The target was the DUF2922 domain-containing protein from Bacillaceae.

Target sequence: MSTRNLEMRFQNDENRTVTVRVPNPREDVTAEEISTVMDDILTHNVLSGTAHTIHTKVGARIVSRDIEDIAIP

Starting nanobody, numbered sequentially along the chain: QVQLQESGGGSVQAGGSLRLSCVASGSVGGIFRVDWYRQAPGKQRELVAGIHKLNSTDYGDFVKGRFTISRDNAKNTVYLQMDSLKPEDTAVYYCAALVEDDDDTLVFYWGHGTQVTVSS

Here is the predicted structure of the unmutated complex.
Amino acid sequence: MSTRNLEMRFQNDENRTVTVRVPNPREDVTAEEISTVMDDILTHNVLSGTAHTIHTKVGARIVSRDIEDIAIP
Amino acid sequence: QVQLQESGGGSVQAGGSLRLSCVASGSVGGIFRVDWYRQAPGKQRELVAGIHKLNSTDYGDFVKGRFTISRDNAKNTVYLQMDSLKPEDTAVYYCAALVEDDDDTLVFYWGHGTQVTVSS
Repeated sequence: MSTRNLEMRFQNDENRTVTVRVPNPREDVTAEEISTVMDDILTHNVLSGTAHTIHTKVGARIVSRDIEDIAIP
Repeated sequence: QVQLQESGGGSVQAGGSLRLSCVASGSVGGIFRVDWYRQAPGKQRELVAGIHKLNSTDYGDFVKGRFTISRDNAKNTVYLQMDSLKPEDTAVYYCAALVEDDDDTLVFYWGHGTQVTVSS
């Protein structure tokens, strides 16, 4: 079974990376689209109510995991 | 996991109203915030409104009092009431739920979107 996650990475005021993960992102998502959503998260303080005060986009990545089951006689 | 299903989209004349619904299912107890985003063709997705589990709300600047986000916890449903609609509100509207996973990770679950078309 194959899974893909988009990870949007931010820095908080304790120099820790905070990750917002999006399961099963669109195959054709672009860096511009990702950056715009990250800007909205910062501008509108979307993480308000968590323990994190984020202020900086660190980056984004796609993390993929493939599982191949091996039948055991 | 959280699944989100939007409904209530459609076509209206400028000045009209629509009410969008977002029904959440699955592990809904962990949701701390539900948002509506929109994306018009050729444009970037942008935040329309959000509602925190403690009922504080946010709106994108372009809303200017025309839209209202609300929640019915008994139905696990978040609503977006859209009034005074304009052609520039034409877009696919997406529901998104934000869930805390661990200390440094949150998960954003997205619905499939519902089309809103506003004619002049």

All structures and effects of edits described here were inferred by computation, not measured.

## Step 1: positions 32 and 106

Changing phenylalanine 32 to tyrosine and leucine 106 to asparagine was predicted to be severely damaging. In CDR1, Phe32 had rested against target Thr50. In CDR3, Leu106 had touched target Leu47 while its backbone hydrogen-bonded to the target's strand at Thr19 and Arg21. Added polarity may have spoiled these contacts, but the variant could not be placed reliably.

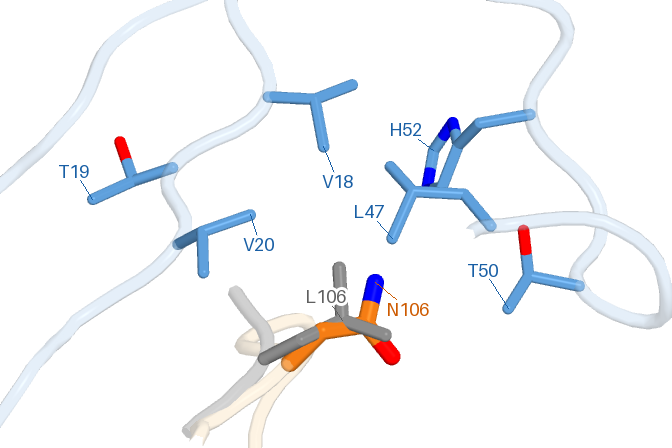
Leucine 106 to asparagine, overlaid on the earlier pose near target Val18, Val20 and Leu47, with the old side chain gray, the new orange and the target blue. These views use one predicted model apiece and draw its polar contacts as dashes; the text goes by what most predictions agree on, which may be fewer bonds.

## Step 2: positions 98 and 101

Two CDR3 edits, leucine 98 to glutamate and aspartate 101 to arginine, were also predicted to be very damaging. Leu98 had grazed target Val20, Val46 and Leu47, and Asp101 had formed a salt bridge with target Arg21. No trustworthy complex emerged. Putting a charge among hydrophobic residues, or facing one arginine with another, could each have been responsible.

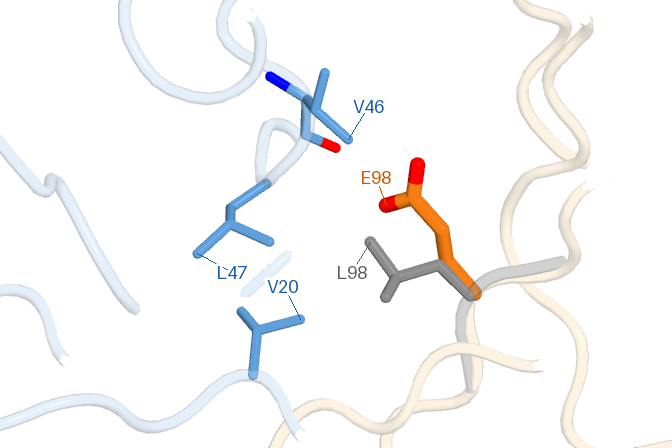
Leucine 98 to glutamate, overlaid on the earlier pose beside target Val20, Val46 and Leu47.

## Step 3: positions 104 and 108

Aspartate 104 to leucine with phenylalanine 108 to leucine, both in CDR3, was predicted to be advantageous and became the running best. Leu104 gave up a salt bridge to target Arg16 but lay against Arg16, Val18 and His52, while binder Asp103 took over the bridge. The binder thus seemed to gain hydrophobic contact without losing the charge pair. Leu108 exchanged target Ile41 for Val22, still touching Val20.

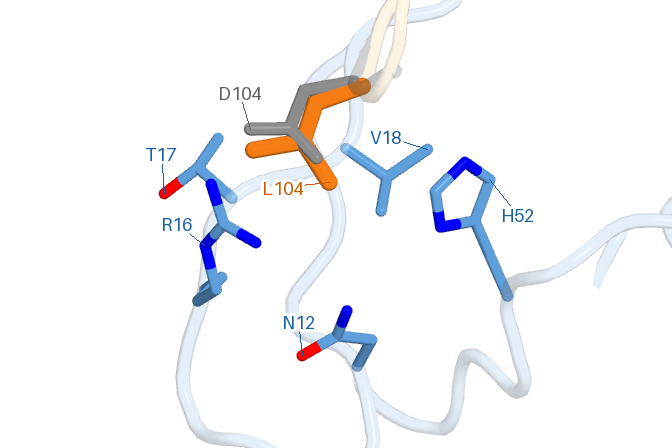
Aspartate 104 to leucine, with target Arg16, Val18 and His52.

## Step 4: positions 100 and 106

The prediction was again advantageous for glutamate 100 to arginine and leucine 106 to phenylalanine, which were both carried forward. Glu100 in CDR3 had only brushed target Thr50, whereas Arg100 hydrogen-bonded to its backbone. Phe106 kept the strand pairing and reached beyond target Leu47 to Val18 and Thr50. The longer hydrogen-bond donor, the broader ring or both may have helped.

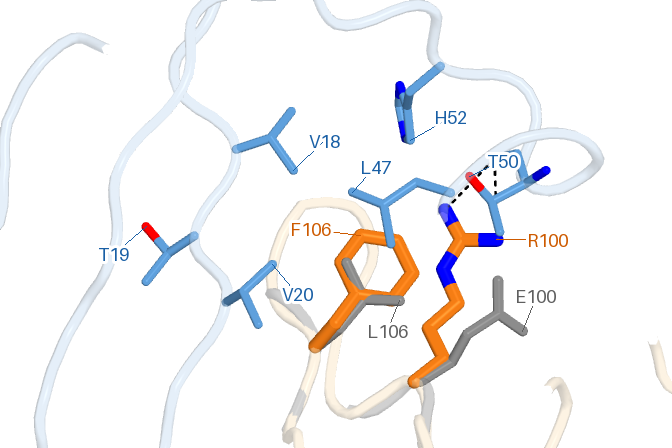
Leucine 106 to phenylalanine and glutamate 100 to arginine, with target Val18, Leu47 and Thr50.

## Step 5: positions 56 and 105

Serine 56 to arginine and threonine 105 to glutamate were predicted to be tolerated, leaving the running best unchanged. Arg56 in CDR2 just reached target Ser48, where serine had made no lasting contact. In CDR3, Thr105 had skimmed target Thr19 and Arg21, and Glu105 skimmed only Thr19. Both positions appeared peripheral.

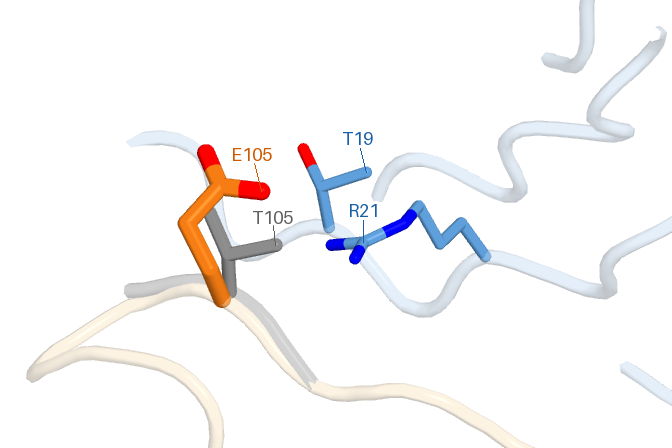
Threonine 105 to glutamate, near target Thr19 and Arg21.

## Step 6: positions 33 and 104

Heavy damage was predicted for arginine 33 to leucine with leucine 104 to glutamine. CDR1 position 33 still touched target Val46. Gln104 held the backbone bond to target Thr19 but lost contact with Arg16, Val18 and His52, and binder Asp103 lost its salt bridge. A polar amide probably replaced leucine poorly here.

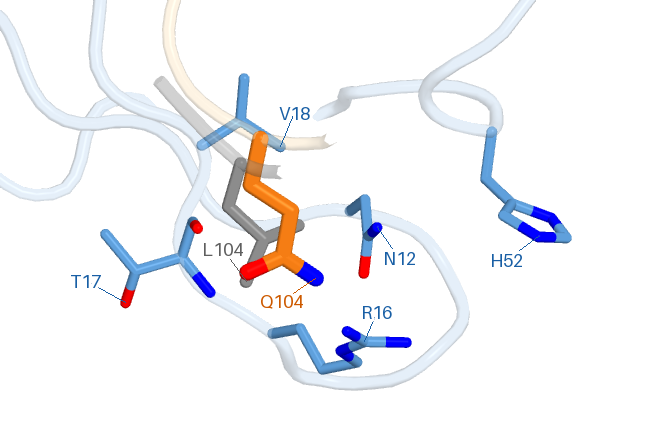
Leucine 104 to glutamine, with target Arg16, Val18 and His52.

## Step 7: positions 59 and 104

Tyrosine 59 to leucine and leucine 104 to glycine together were predicted to be highly damaging. CDR2 lost only a faint touch on target His44, but Gly104 made no stable contact, even through its backbone, and the binder's Asp103 bridge disappeared. Glycine offers no side chain and may also have loosened the loop.

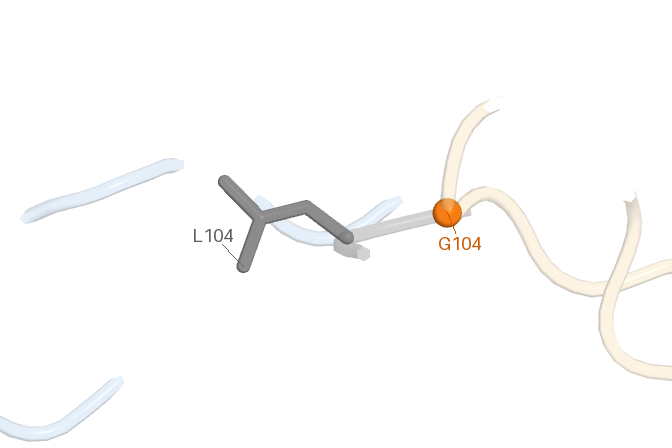
Leucine 104 to glycine, with the old binder overlaid on the new pose and no target residue close enough to draw.

## Step 8: positions 33 and 106

Arginine 33 to methionine plus phenylalanine 106 to glutamine was predicted to be strongly damaging. The binder shifted, and Met33 met target His44 instead of Val46. Gln106 kept the strand pairing and touched target Val20, but left Val18, Leu47 and Thr50. Binder Phe32 and Arg100 also lost their hold on Thr50, suggesting that backbone bonds alone could not fix the pose.

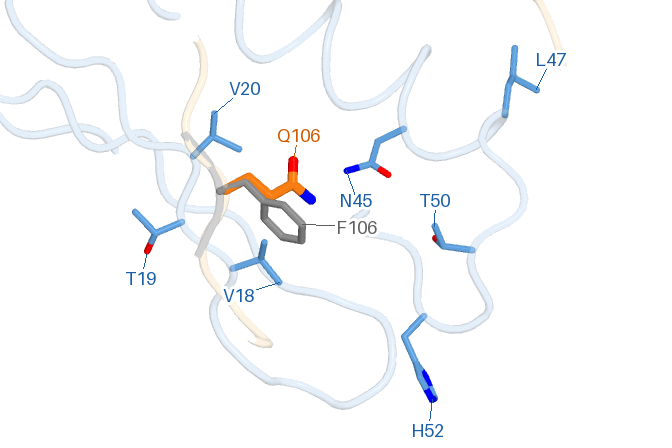
Phenylalanine 106 to glutamine, among target Val18, Val20, Leu47 and Thr50.

## Step 9: positions 98 and 101

Leucine 98 to methionine and aspartate 101 to glutamate were predicted to be advantageous, giving a new running best. Met98 traded target Val46 for Val20 while staying against Leu47, and binder Phe106 also gained Val20. Glu101 preserved the salt bridge to target Arg21. Unlike step 2, these edits kept each position's chemistry, perhaps improving the fit through extra reach.

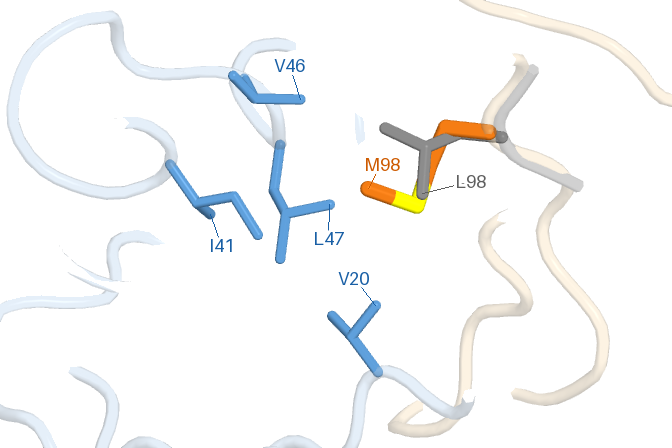
Leucine 98 to methionine, with target Val20, Val46 and Leu47.

## Step 10: positions 32 and 33

In CDR1, phenylalanine 32 to aspartate with arginine 33 to lysine was predicted to be damaging. Asp32 hydrogen-bonded to target Ser48, and Lys33 to Asn45 and the His44 backbone. However, the earlier contacts with target Val46, Leu47 and Thr50 vanished, as did binder Arg100's bond to Thr50. The new polar bonds apparently did not repay those losses.

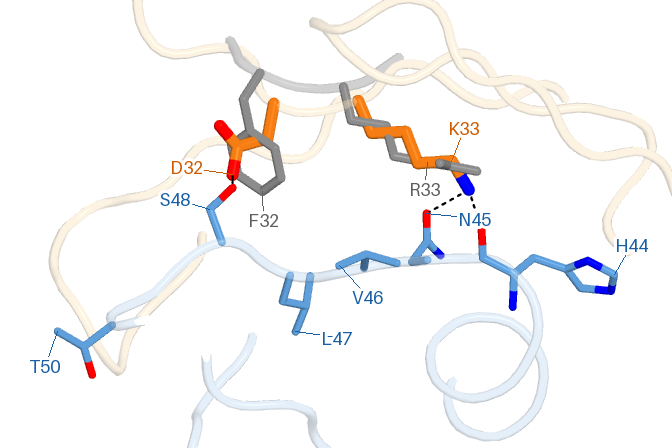
Arginine 33 to lysine and phenylalanine 32 to aspartate, along target His44 to Ser48 and Thr50.

## Step 11: positions 33 and 104

Paired with leucine 104 to proline, arginine 33 to lysine was predicted to be severely damaging. Lys33 stayed against target Val46. Pro104 retained target Val18 and the Thr19 backbone bond but no longer reached Arg16 or His52, and the binder's framework lost contact with target Asp40. Proline's short, rigid ring may have distorted the loop.

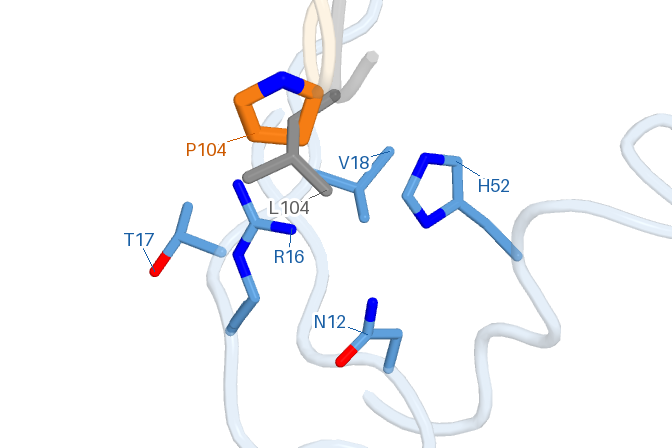
Leucine 104 to proline, with target Arg16, Val18 and His52.

## Step 12: positions 106 and 108

Phenylalanine 106 to tryptophan and leucine 108 to aspartate were predicted to be very damaging. No dependable pose remained to explain why. Tryptophan may have been too bulky for the site between target Val18, Val20 and Leu47, or aspartate may have put a charge where Leu108 had covered target Val20 and Val22.

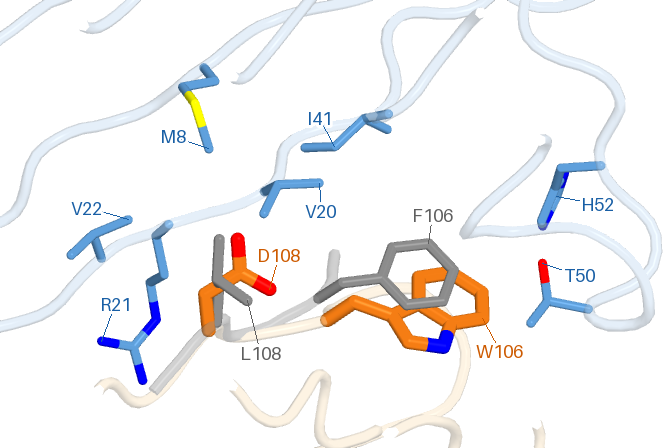
Phenylalanine 106 to tryptophan and leucine 108 to aspartate, overlaid on the earlier pose near target Val20, Val22 and Thr50.

## Step 13: positions 32 and 104

The prediction for phenylalanine 32 to serine with leucine 104 to glutamate was damaging. Ser32 lost target Leu47 and Thr50. Glu104 formed a salt bridge with target Arg16 but gave up Val18 and His52, while binder Asp103 lost its own bridge. The charge pair seemed merely to move, at the expense of hydrophobic contact.

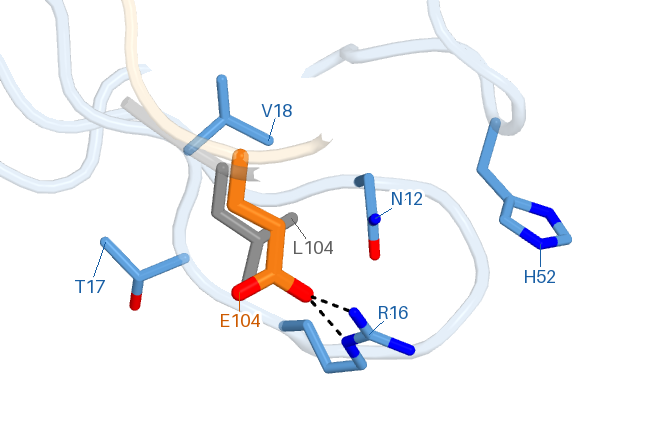
Leucine 104 to glutamate, with target Arg16, Val18 and His52.

## Step 14: positions 35 and 109

Aspartate 35 to valine and tyrosine 109 to valine were predicted to be highly damaging. Asp35 in CDR1 had grazed target Val46, and Tyr109 in CDR3 had lain against target Pro23. Neither valine made a steady contact, and binder Arg100 and Asp103 lost hydrogen bonds to target His52. Rings often stack well on proline, but these contacts did not fully explain so large a drop.

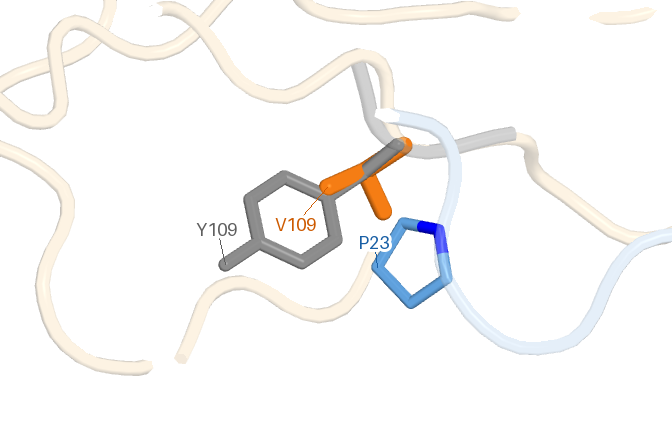
Tyrosine 109 to valine, beside target Pro23.

## Step 15: positions 59 and 109

Tyrosine 59 to aspartate with tyrosine 109 to phenylalanine was predicted to be tolerated, and the running best stood. Asp59 lost the faint contact with target His44, while Phe109 still touched target Pro23, though lightly. Neither the ring at 59 nor the hydroxyl at 109 appeared essential.

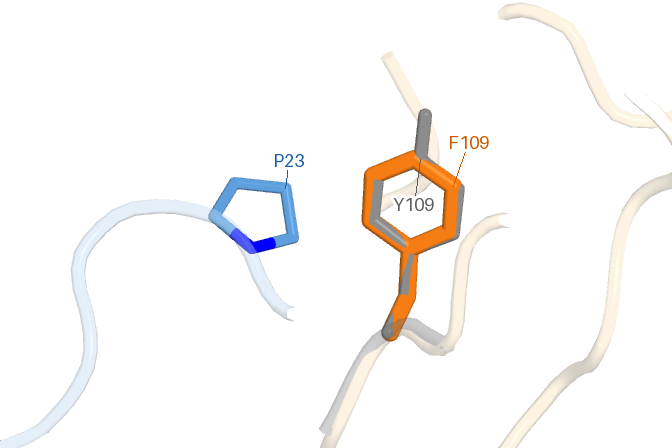
Tyrosine 109 to phenylalanine, beside target Pro23.

## Step 16: positions 104 and 108

Leucine 104 to methionine and leucine 108 to proline were predicted to be strongly damaging. Met104 kept most of leucine's contacts, swapping target His52 for Ala51. Pro108 still touched target Val20 and Val22 but lost the backbone bond to Arg21. Proline has no amide hydrogen to donate, making broken strand pairing the likelier cause.

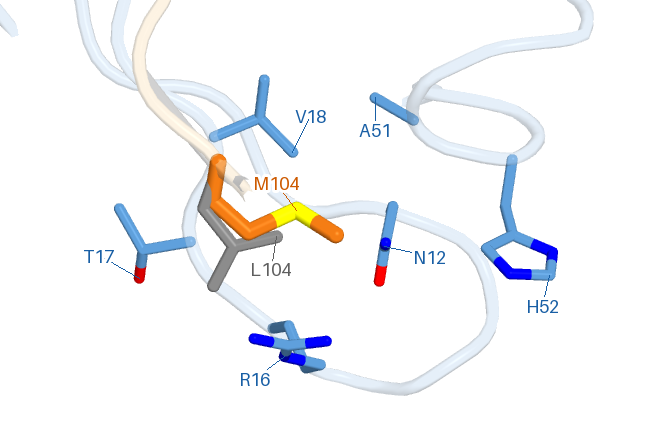
Leucine 104 to methionine, with target Arg16, Val18, Ala51 and His52.

## Step 17: positions 33 and 103

Arginine 33 to glycine with aspartate 103 to serine was predicted to be damaging. Gly33 no longer reached target Val46. Ser103 only brushed target Ala51, losing the Arg16 salt bridge and the His52 hydrogen bond. Either the missing bulk or the missing charge could have mattered.

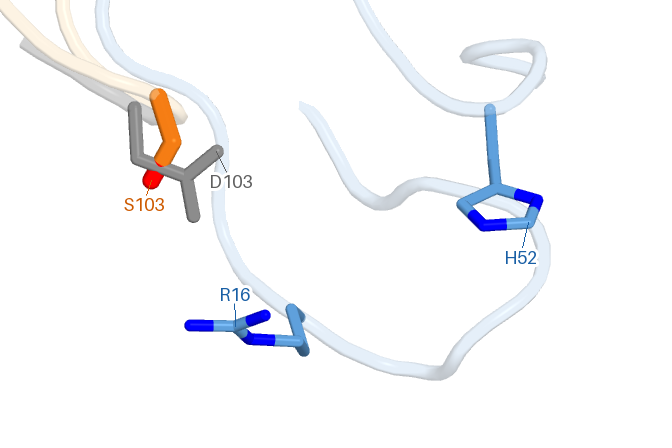
Aspartate 103 to serine, with target Arg16 and His52.

## The overall best

The design from step 9, which also carried the edits of steps 3 and 4, was predicted to be far better than the start, with a confidently modelled interface.

Final sequence: QVQLQESGGGSVQAGGSLRLSCVASGSVGGIFRVDWYRQAPGKQRELVAGIHKLNSTDYGDFVKGRFTISRDNAKNTVYLQMDSLKPEDTAVYYCAAMVREDDLTFVLYWGHGTQVTVSS

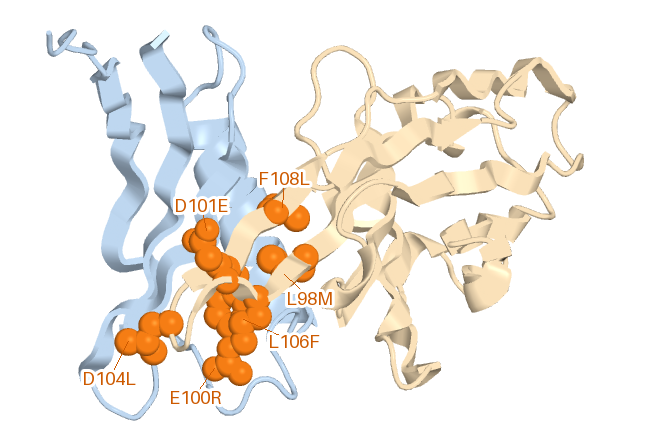
The final complex, with the target pale blue, the binder pale orange and changed side chains as orange spheres.

## What the predictions favored

Because edits came in pairs, individual preferences remained inferences. The predictions favored a CDR3 whose backbone at 104, 106 and 108 paired with target Thr19 and Arg21. Hydrophobic binder side chains lined that strand: Leu104 at target Val18 and His52, Phe106 across Val18, Val20 and Leu47, Met98 at Val20 and Leu47, and Leu108 at Val20 and Val22.

Around this core, they favored acidic binder residues at 101 and 103 facing target Arg21 and Arg16, and binder Arg100 bonding to Thr50 and His52. Aromatic rings suited binder position 32, against target Leu47 and Thr50, and position 109, near Pro23. Binder positions 56, 59 and 105 accepted change.

The predictions argued against polar or charged replacements at binder positions 32, 98, 104, 106 and 108, glycine or proline in the paired strand, and reversing the charge at 101. New hydrogen bonds or salt bridges did not appear worth the loss of hydrophobic contact.